The target was an SCP2 domain-containing protein from unclassified Acidobacteriota.

Target sequence: MEAIFKGLCKRFNKGNVKAERTYYFSLGDDEKWVVKLTKEKCTVKKGKTEDADCFFKGSGEMFLEVWNGRHQLGPADFLTGSVKSNNPMLLKDFVAAFRKDKA

Starting nanobody binder (both chains are numbered sequentially as shown): QVQLVESGGGLVQAGGSLRLSCAASGFTSSVSIMAWFRRAPGKEREFVAYIFTNTGYTEYTDSVKGRFTISRDHAKNTVSLQMNSLRPEDTAVYYCAKTDLSVDSYNRYWGQGTRVTVSA

Predicted structure:
């Protein structure tokens, strides 16, 4: 978790974000991250915010499954509350804004 | 006092159409998931469709894809379910549900239901 967020902005694809966006990830008690994206900039900060355009609350394991493309979020995730978010489309945009390792 | 009221149920022949509506009142949050569930006689309540009210993002259970359409009206704070090509197995009490979305809460509320009967 922490390794992904600390290295996140090195992977940022400039130009894929059309507007300023603030994302909040609550992945556990000590795993809270705020990511701000603009067309040109990516910043990552450990901590909370109440002012995110998009939030994701869920386990670190669920985040990894979504981040790596092994799980697509669907009705069961949101209706059971195993994932809490206000904007699934912005979550898709977030994942798409970053390069992934090839190996 | 928060309230969800369903309407539009009734008796229809197979192949017919119905439009259900769900009116929400007393809610302070504008960001929510509004959903339809149904309970057939002797069965558990099952998911039918939902919509994120802030984005219009929707999902459907497989058995209704292409036949049912969920939609929203922001001005009237209502969500509708257009049900086309109805089948006898769609017979159920249909419930509206609203899940309010915030960083700190994820509360769900239910309506009383509206009955849909599809005759062969």
């Amino acid at each position: 978790m922490e390794a992904i967020f600390k290295g996140l902005c090195k992977r940022f694809n400039k130009g894929n974000v059309k507007a300023e966006r603030t994302y909040y990830f609550s992945l556990g008690d000590d795993e809270k991250w705020v990511v701000k994206l603009t067309k040109e900039k990516c910043t990552v900060k450990k901590g909370k915010t109440e002012d995110a355009d998009c939030f994701f609350k869920g386990s670190g394991e669920m985040f990894l499954e979504v981040w790596n493309g092994r799980h697509q979020l669907g009705p069961a995730d949101f209706l059971t509350g195993s994932v809490k978010s206000n904007n699934p489309m912005l979550l898709k945009d977030f994942v798409a804004a970053f390069r992934k390792d090839k190996a | 006092q928060v309230q969800l009221v369903e309407s539009g149920g009734g008796l229809v022949q197979a192949g017919g159409s119905l439009r259900l509506s769900c009116a929400a009142s007393g809610f302070t949050s504008s960001v929510s998931i509004m959903a339809w569930f149904r309970r057939a006689p002797g069965k558990e309540r099952e998911f039918v469709a939902y919509i994120f009210t802030n984005t219009g993002y929707t999902e459907y259970t497989d058995s209704v894809k292409g036949r049912f359409t969920i939609s929203r009206d922001h001005a009237k704070n209502t969500v509708s379910l257009q049900m086309n090509s109805l089948r006898p197995e769609d017979t159920a009490v249909y419930y509206c549900a609203k899940t309010d979305l915030s960083v700190d809460s994820y509360n769900r509320y239910w309506g009383q239901g509206t009955r849909v009967t599809v005759s062969a």

All structures and binding effects described here were predicted by computer, not measured in a laboratory.

## Trial 1: Phe52Tyr

Think of Phe52Tyr as a downgrade to predicted binding. In the starting design, Phe52 of the binder's CDR2 loop rested against target Phe78, Asn86 and Pro88. Tyrosine added only a hydroxyl, yet the binder could no longer be placed reliably on the target. The site may have had no room or hydrogen-bond partner for that polar tip.

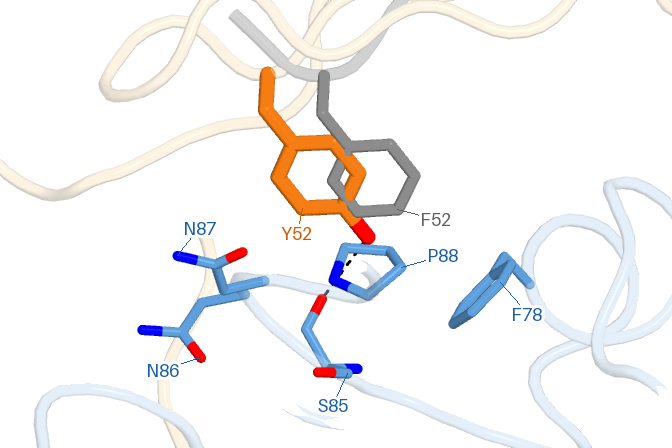
Phe52Tyr, with the old side chain in gray, the new one in orange, and target residues including Phe78, Asn86 and Pro88 in blue. Here and below, any dashes link polar atoms that lie close in one sampled model; the discussion ignores those that don't recur across predictions.

## Trial 2: Phe52Met

Here Phe52Met was examined, and modelled binding was diminished by it. Methionine kept the position nonpolar but gave no dependable binding geometry. Together with the tyrosine result, this suggested that the patch around target Phe78 and Pro88 preferred a flat, wholly nonpolar ring.

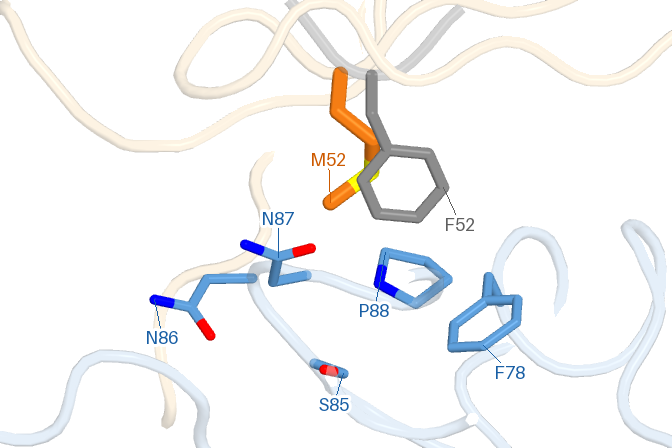
Phe52Met beside target Phe78 and the stretch from Ser85 to Pro88.

## Trial 3: Val103Tyr

Once Val103Tyr was introduced, the predicted interaction persisted about unaltered. Binder Val103, in CDR3, lay against target Tyr24, Phe55 and Lys57 and made a backbone hydrogen bond to Lys57. Tyrosine gave up that bond and the Phe55 contact but hydrogen-bonded to target Tyr24 and Ser26. Gains and losses apparently cancelled, and the starting design remained the running best.

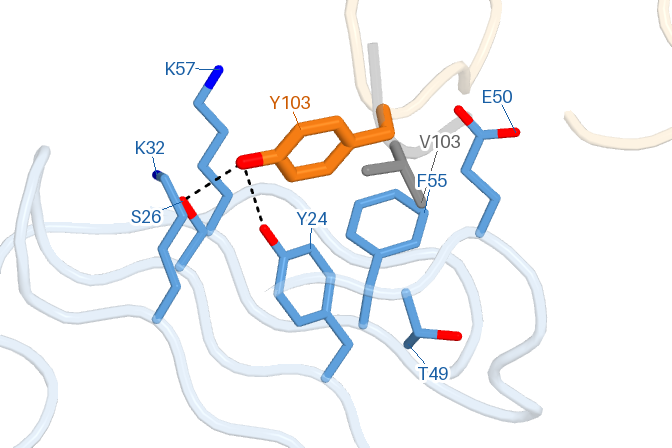
Val103Tyr among target residues including Tyr24, Ser26, Phe55 and Lys57.

## Trial 4: Tyr50Arg

Tyr50Arg amounted to a large downgrade to predicted binding. Binder Tyr50, in CDR2, had covered Pro75, Phe78 and Leu79 on a helical part of the target. With arginine, no convincing complex emerged, probably because burying a charge against these nonpolar side chains would strip it of water without compensation.

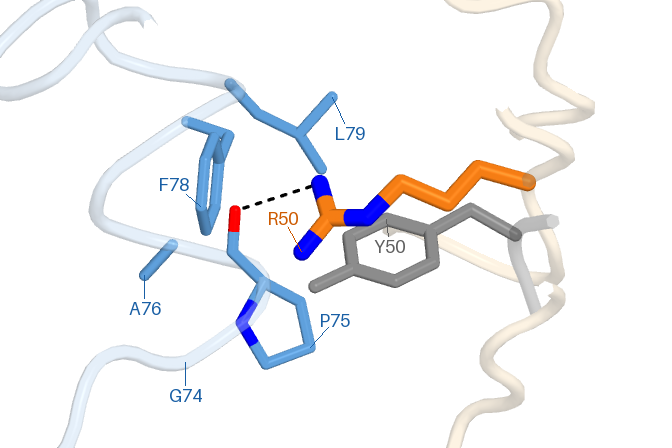
Tyr50Arg near target Pro75, Phe78 and Leu79.

## Trial 5: Tyr50Phe

Here Tyr50Phe was examined, and computed binding was essentially unaffected. Phenylalanine kept the contacts with target Pro75, Phe78 and Leu79, so the tyrosine hydroxyl seemed to contribute little. The mutation was not carried forward.

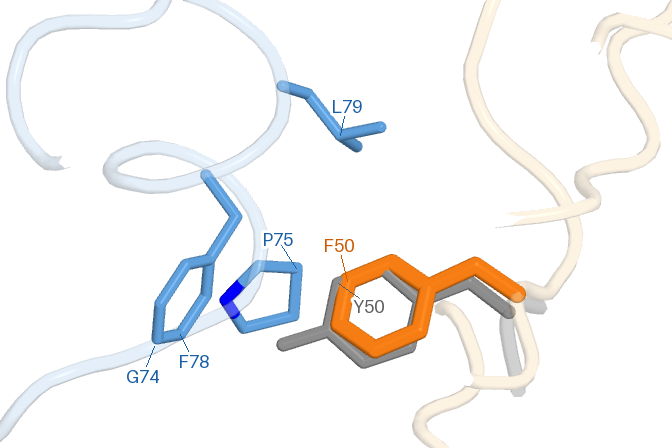
Tyr50Phe with target Gly74, Pro75, Phe78 and Leu79.

## Trial 6: Tyr57Arg

Once Tyr57Arg was introduced, the modelled interaction weakened sharply. Binder Tyr57, in CDR2, had leaned on target Pro88 and Met89, whereas the arginine variant's placement was uncertain. Proline and methionine both pack well against aromatic rings, and a flexible, charged side chain was likely a poor substitute.

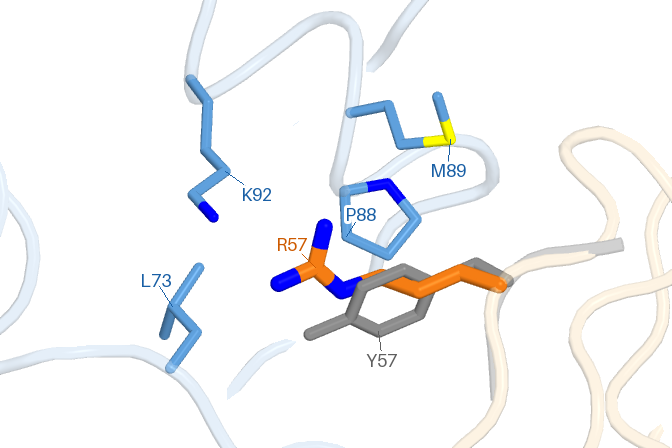
Tyr57Arg laid onto the earlier design's pose, with target Leu73, Pro88, Met89 and Lys92.

## Trial 7: Thr99Val

Think of Thr99Val as an upgrade to predicted binding. Binder Thr99, in CDR3, had no consistent target contact, and valine only grazed target Leu79. Elsewhere, binder Val103 gained a backbone hydrogen bond to target Lys84, while binder Arg108 stopped packing against Leu79. Exchanging a hydroxyl for a methyl may have suited the nonpolar surroundings and resettled the loop. This variant became the running best.

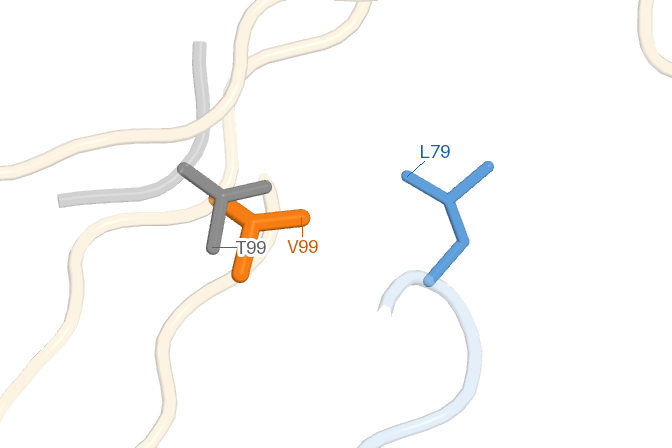
Thr99Val next to target Leu79.

## Trial 8: Phe52Tyr/Ser102Thr

Here Phe52Tyr/Ser102Thr was examined, and expected binding was greatly diminished. In the running best, binder Phe52 met target Phe78, Asn86 and Pro88, and Ser102 in CDR3 made a backbone hydrogen bond to target Lys84. The double mutant had no trustworthy arrangement on the target. Trial 1 cast suspicion on the tyrosine, but this pair alone could not apportion the loss.

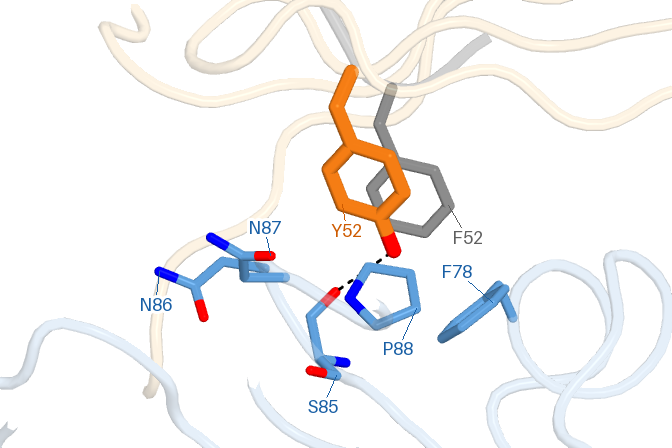
Phe52Tyr from this pair, with target Phe78, Asn86 and Pro88.

## Trial 9: Arg108Glu

Once Arg108Glu was introduced, the predicted interaction weakened. Binder Arg108, in CDR3, had hydrogen-bonded to the backbone of target Leu79. Glutamate merely brushed that residue, and binder Tyr106 lost contact with target Lys84. A likely reason was that the shorter, negatively charged glutamate could not donate a hydrogen bond to a backbone carbonyl.

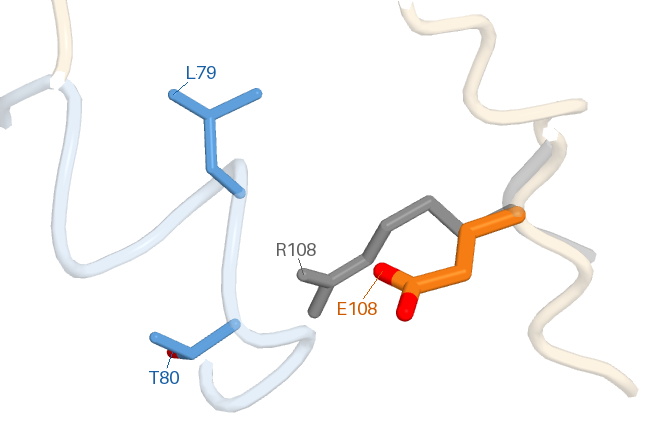
Arg108Glu beside target Leu79 and Thr80.

## Trial 10: Asp104Glu/Arg108Glu

Asp104Glu/Arg108Glu was a steep downgrade to modelled binding. CDR3 position 104 traded a faint contact with target Lys84 for one with Lys57. Binder position 108 again lost its hydrogen bond to target Leu79, and binder Val103 lost its backbone bond to Lys84. Since Arg108Glu alone had cost less, the longer acid at 104 appeared to add to the damage.

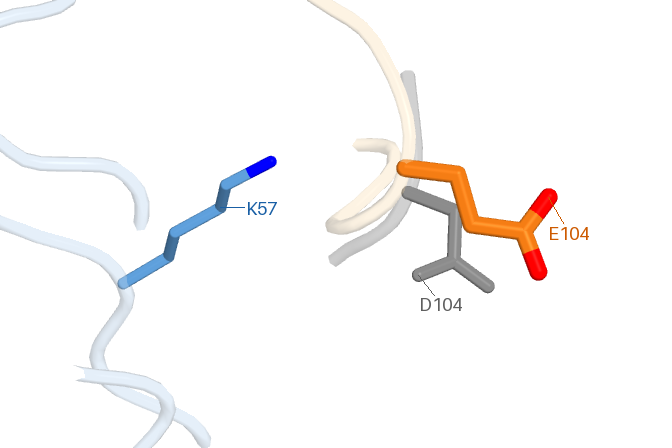
Asp104Glu from this pair, with target Lys57.

## Trial 11: Phe52Tyr

Here Phe52Tyr was examined alone on the running best carrying Thr99Val, and predicted binding was severely diminished. The ring's contacts with target Phe78, Asn86 and Pro88 again gave way to an ill-defined complex. The tyrosine was therefore enough to produce a loss like that of trial 8, although the effect of Ser102Thr remained unknown.

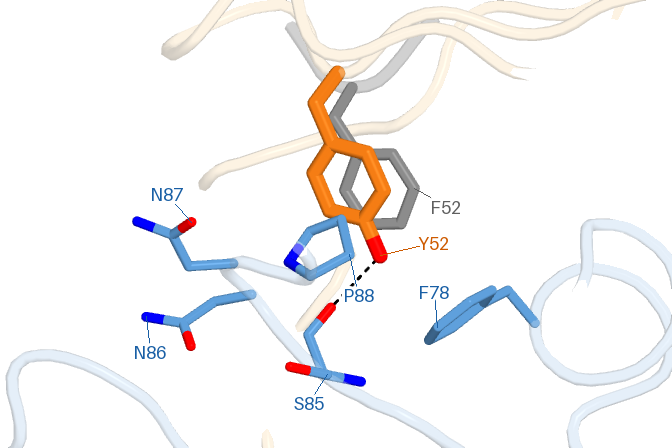
Phe52Tyr with target Phe78, Ser85, Asn86, Asn87 and Pro88.

## Trial 12: Asn54Ile/Asp104Arg

Once Asn54Ile/Asp104Arg was introduced, the computed interaction weakened greatly. Binder Asn54, in CDR2, had hydrogen-bonded to the backbone of target Asn86, and binder Asp104 had lightly touched target Lys84. The variant could not be positioned with confidence. Isoleucine lacked a hydrogen-bonding side chain, and arginine brought positive charge toward target lysines, so either or both could have been responsible.

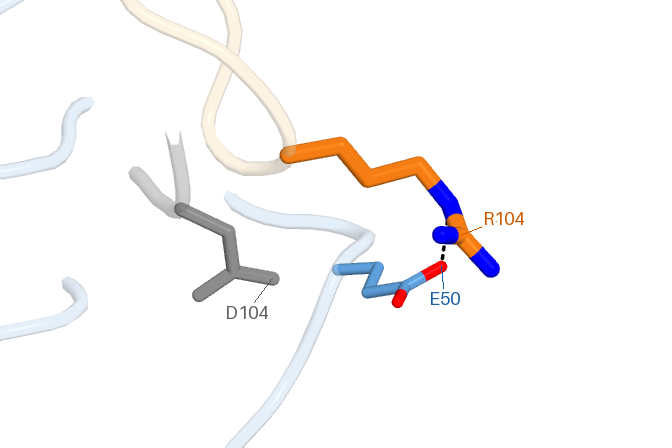
Asp104Arg from this pair, with target Glu50.

## Trial 13: Tyr50Met

Think of Tyr50Met as an upgrade to expected binding. Methionine kept target Pro75 and Leu79 but let go of Phe78. Meanwhile, binder Ile33 reached target Leu79, binder Leu101 met target Phe55, and binder Asp104 formed a salt bridge with target Lys57. Backbone hydrogen bonds from binder Ser102, Val103 and Ser105 to target Lys84 disappeared.

Given that phenylalanine had been neutral and arginine harmful, a slimmer, flexible, nonpolar side chain may have let the binder seat differently. Tyr50Met joined Thr99Val in the running best.

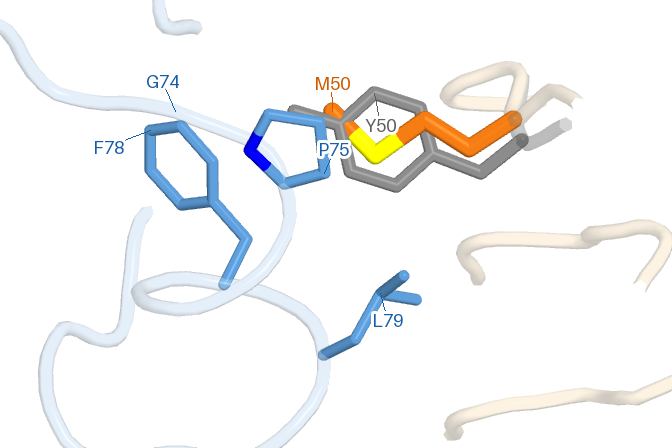
Tyr50Met near target Gly74, Pro75, Phe78 and Leu79.

## Trial 14: Val31Ile

Here Val31Ile was examined, and modelled binding was reduced by it. At this CDR1 position, valine and isoleucine both sat against target Asn86. The contacts did not explain why the slightly larger side chain fared worse.

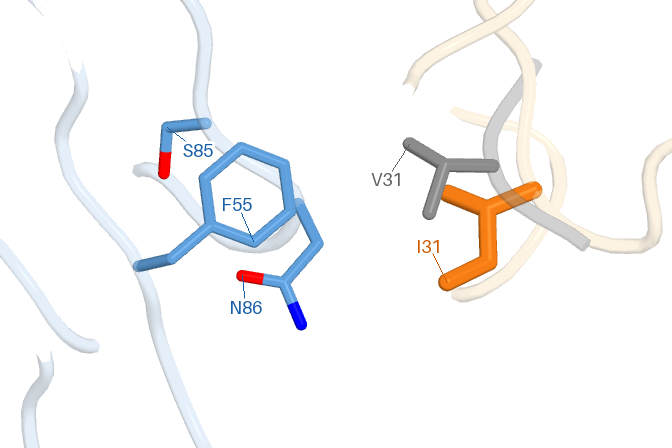
Val31Ile with target Phe55, Ser85 and Asn86.

## Trial 15: Ser102Arg/Val103Trp

Once Ser102Arg/Val103Trp was introduced, the predicted interaction became far weaker. Binder Ser102 had skimmed target Phe55 and Lys84, and arginine skimmed only Lys84. Tryptophan kept Val103's Phe55 contact and backbone bond to target Lys57 but no longer packed against Tyr24 or Lys57. The contacts gained with Tyr50Met vanished, including the salt bridge, although binder Ser105 regained its bond to Lys84. Extra bulk, positive charge near the lysines, or both may have displaced CDR3.

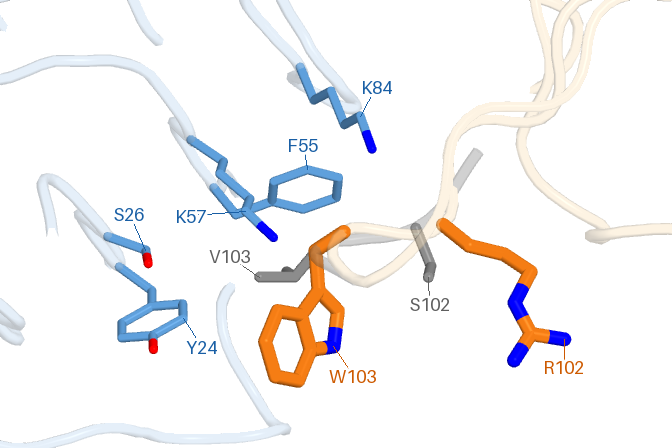
Ser102Arg/Val103Trp with target Tyr24, Ser26, Phe55, Lys57 and Lys84.

## Trial 16: Asp104Glu

Asp104Glu proved a large downgrade to computed binding. Aspartate's salt bridge with target Lys57 gave way to glancing contacts with Lys57 and Lys84. Binder Ser102, Ser105 and Tyr106 picked up contacts with Lys84, but binder Ile33 and Leu101 lost target Leu79 and Phe55, respectively. With the charge unchanged, the result suggested that side-chain length mattered to how this loop sat.

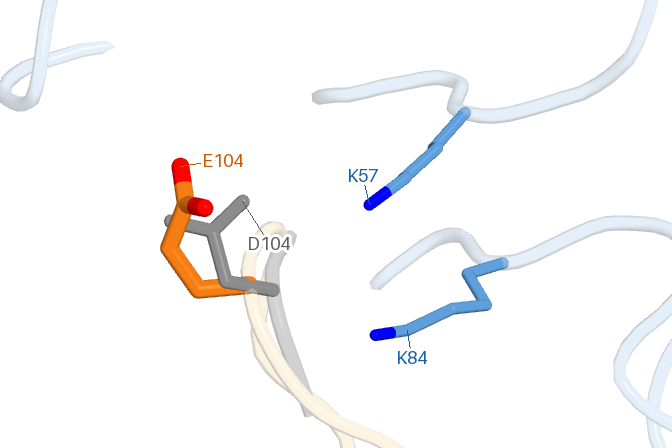
Asp104Glu with target Lys57 and Lys84.

## Trial 17: Glu59Asn

Here Glu59Asn was examined, and predicted binding was diminished. Both residues at this CDR2 position contacted target Pro75. However, binder Ile33 and Tyr106 stopped packing against target Leu79, while Tyr106 gained target Lys84. The shorter, neutral side chain may have acted indirectly, by loosening the fit around Leu79.

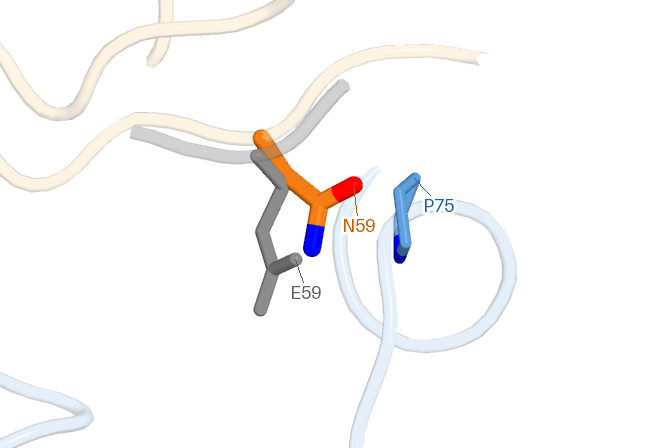
Glu59Asn beside target Pro75.

## Trial 18: Thr55Val/Tyr106Phe

Once Thr55Val/Tyr106Phe was introduced, the modelled interaction strengthened. In CDR2, Val55 rested on target Asn87 as threonine had. In CDR3, Phe106 gave up tyrosine's hydrogen bond to the backbone of target Leu79, kept packing against Leu79, Thr80 and Gly81, and added Lys84. Binder Val103 regained its backbone bond to Lys84 and stopped packing against target Lys57.

Each mutation removed a hydroxyl, perhaps making these side chains easier to bury, but neither was tested alone. Both entered the running best.

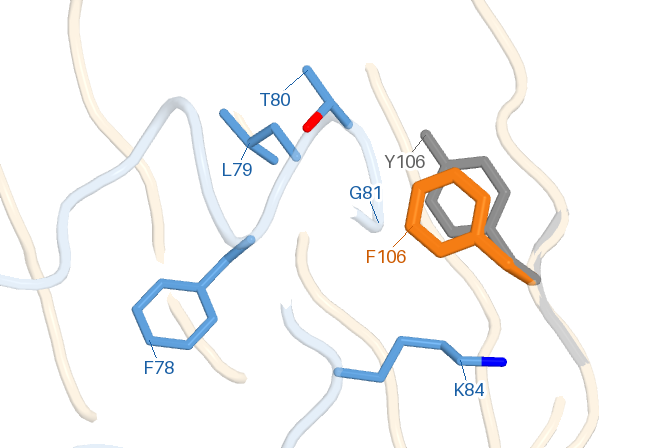
Tyr106Phe from this pair, with target Phe78, Leu79, Thr80, Gly81 and Lys84.

## The best design and what the predictions favored

The best design overall carried Tyr50Met/Thr55Val/Thr99Val/Tyr106Phe and was predicted to bind far better than the start, with a confidently modelled interface.

Final sequence: QVQLVESGGGLVQAGGSLRLSCAASGFTSSVSIMAWFRRAPGKEREFVAMIFTNVGYTEYTDSVKGRFTISRDHAKNTVSLQMNSLRPEDTAVYYCAKVDLSVDSFNRYWGQGTRVTVSA

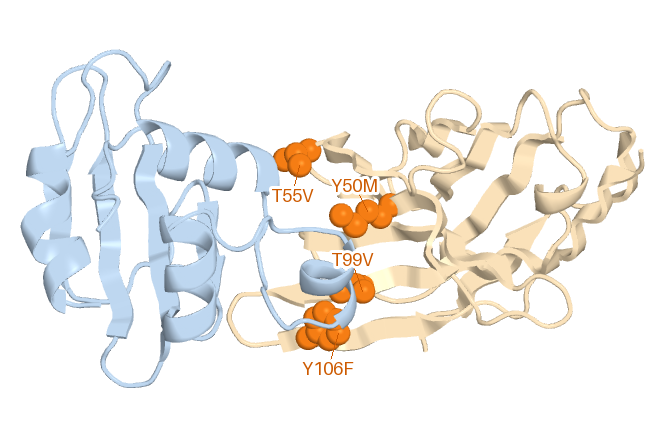
The whole final complex, with the target in pale blue, the binder in pale orange and the side chains that differ from the start as orange spheres.

The predictions favored a nonpolar surface around target Pro75, Phe78 and Leu79, supplied by binder Ile33, Ala35, Met50 and Val99 together with framework Phe37 and Phe47. Methionine did best at position 50, and valine outdid threonine at 99. Along target Asn86 to Met89, they favored a plain phenyl ring at binder position 52, tyrosine at 57 and a compact valine at 31. Binder Asn54 kept its hydrogen bond to the target backbone there, and Tyr57 also bonded to target Lys92.

Near target Tyr24, Phe55 and Lys57, the preferred binder offered nonpolar Leu101 and Val103 and a short acid, Asp104, for the salt bridge. Tyrosine was tolerated at 103. The predictions also favored a hydrogen-bond donor at binder position 108 for the backbone of target Leu79, glutamate at 59, and the nonpolar Val55 and Phe106 as a pair.

The binder changes to avoid, according to these predictions, were arginine at 50 or 57, tyrosine or methionine at 52, glutamate at 104 or 108, isoleucine at 31 and asparagine at 59, along with the pairs Asn54Ile/Asp104Arg and Ser102Arg/Val103Trp.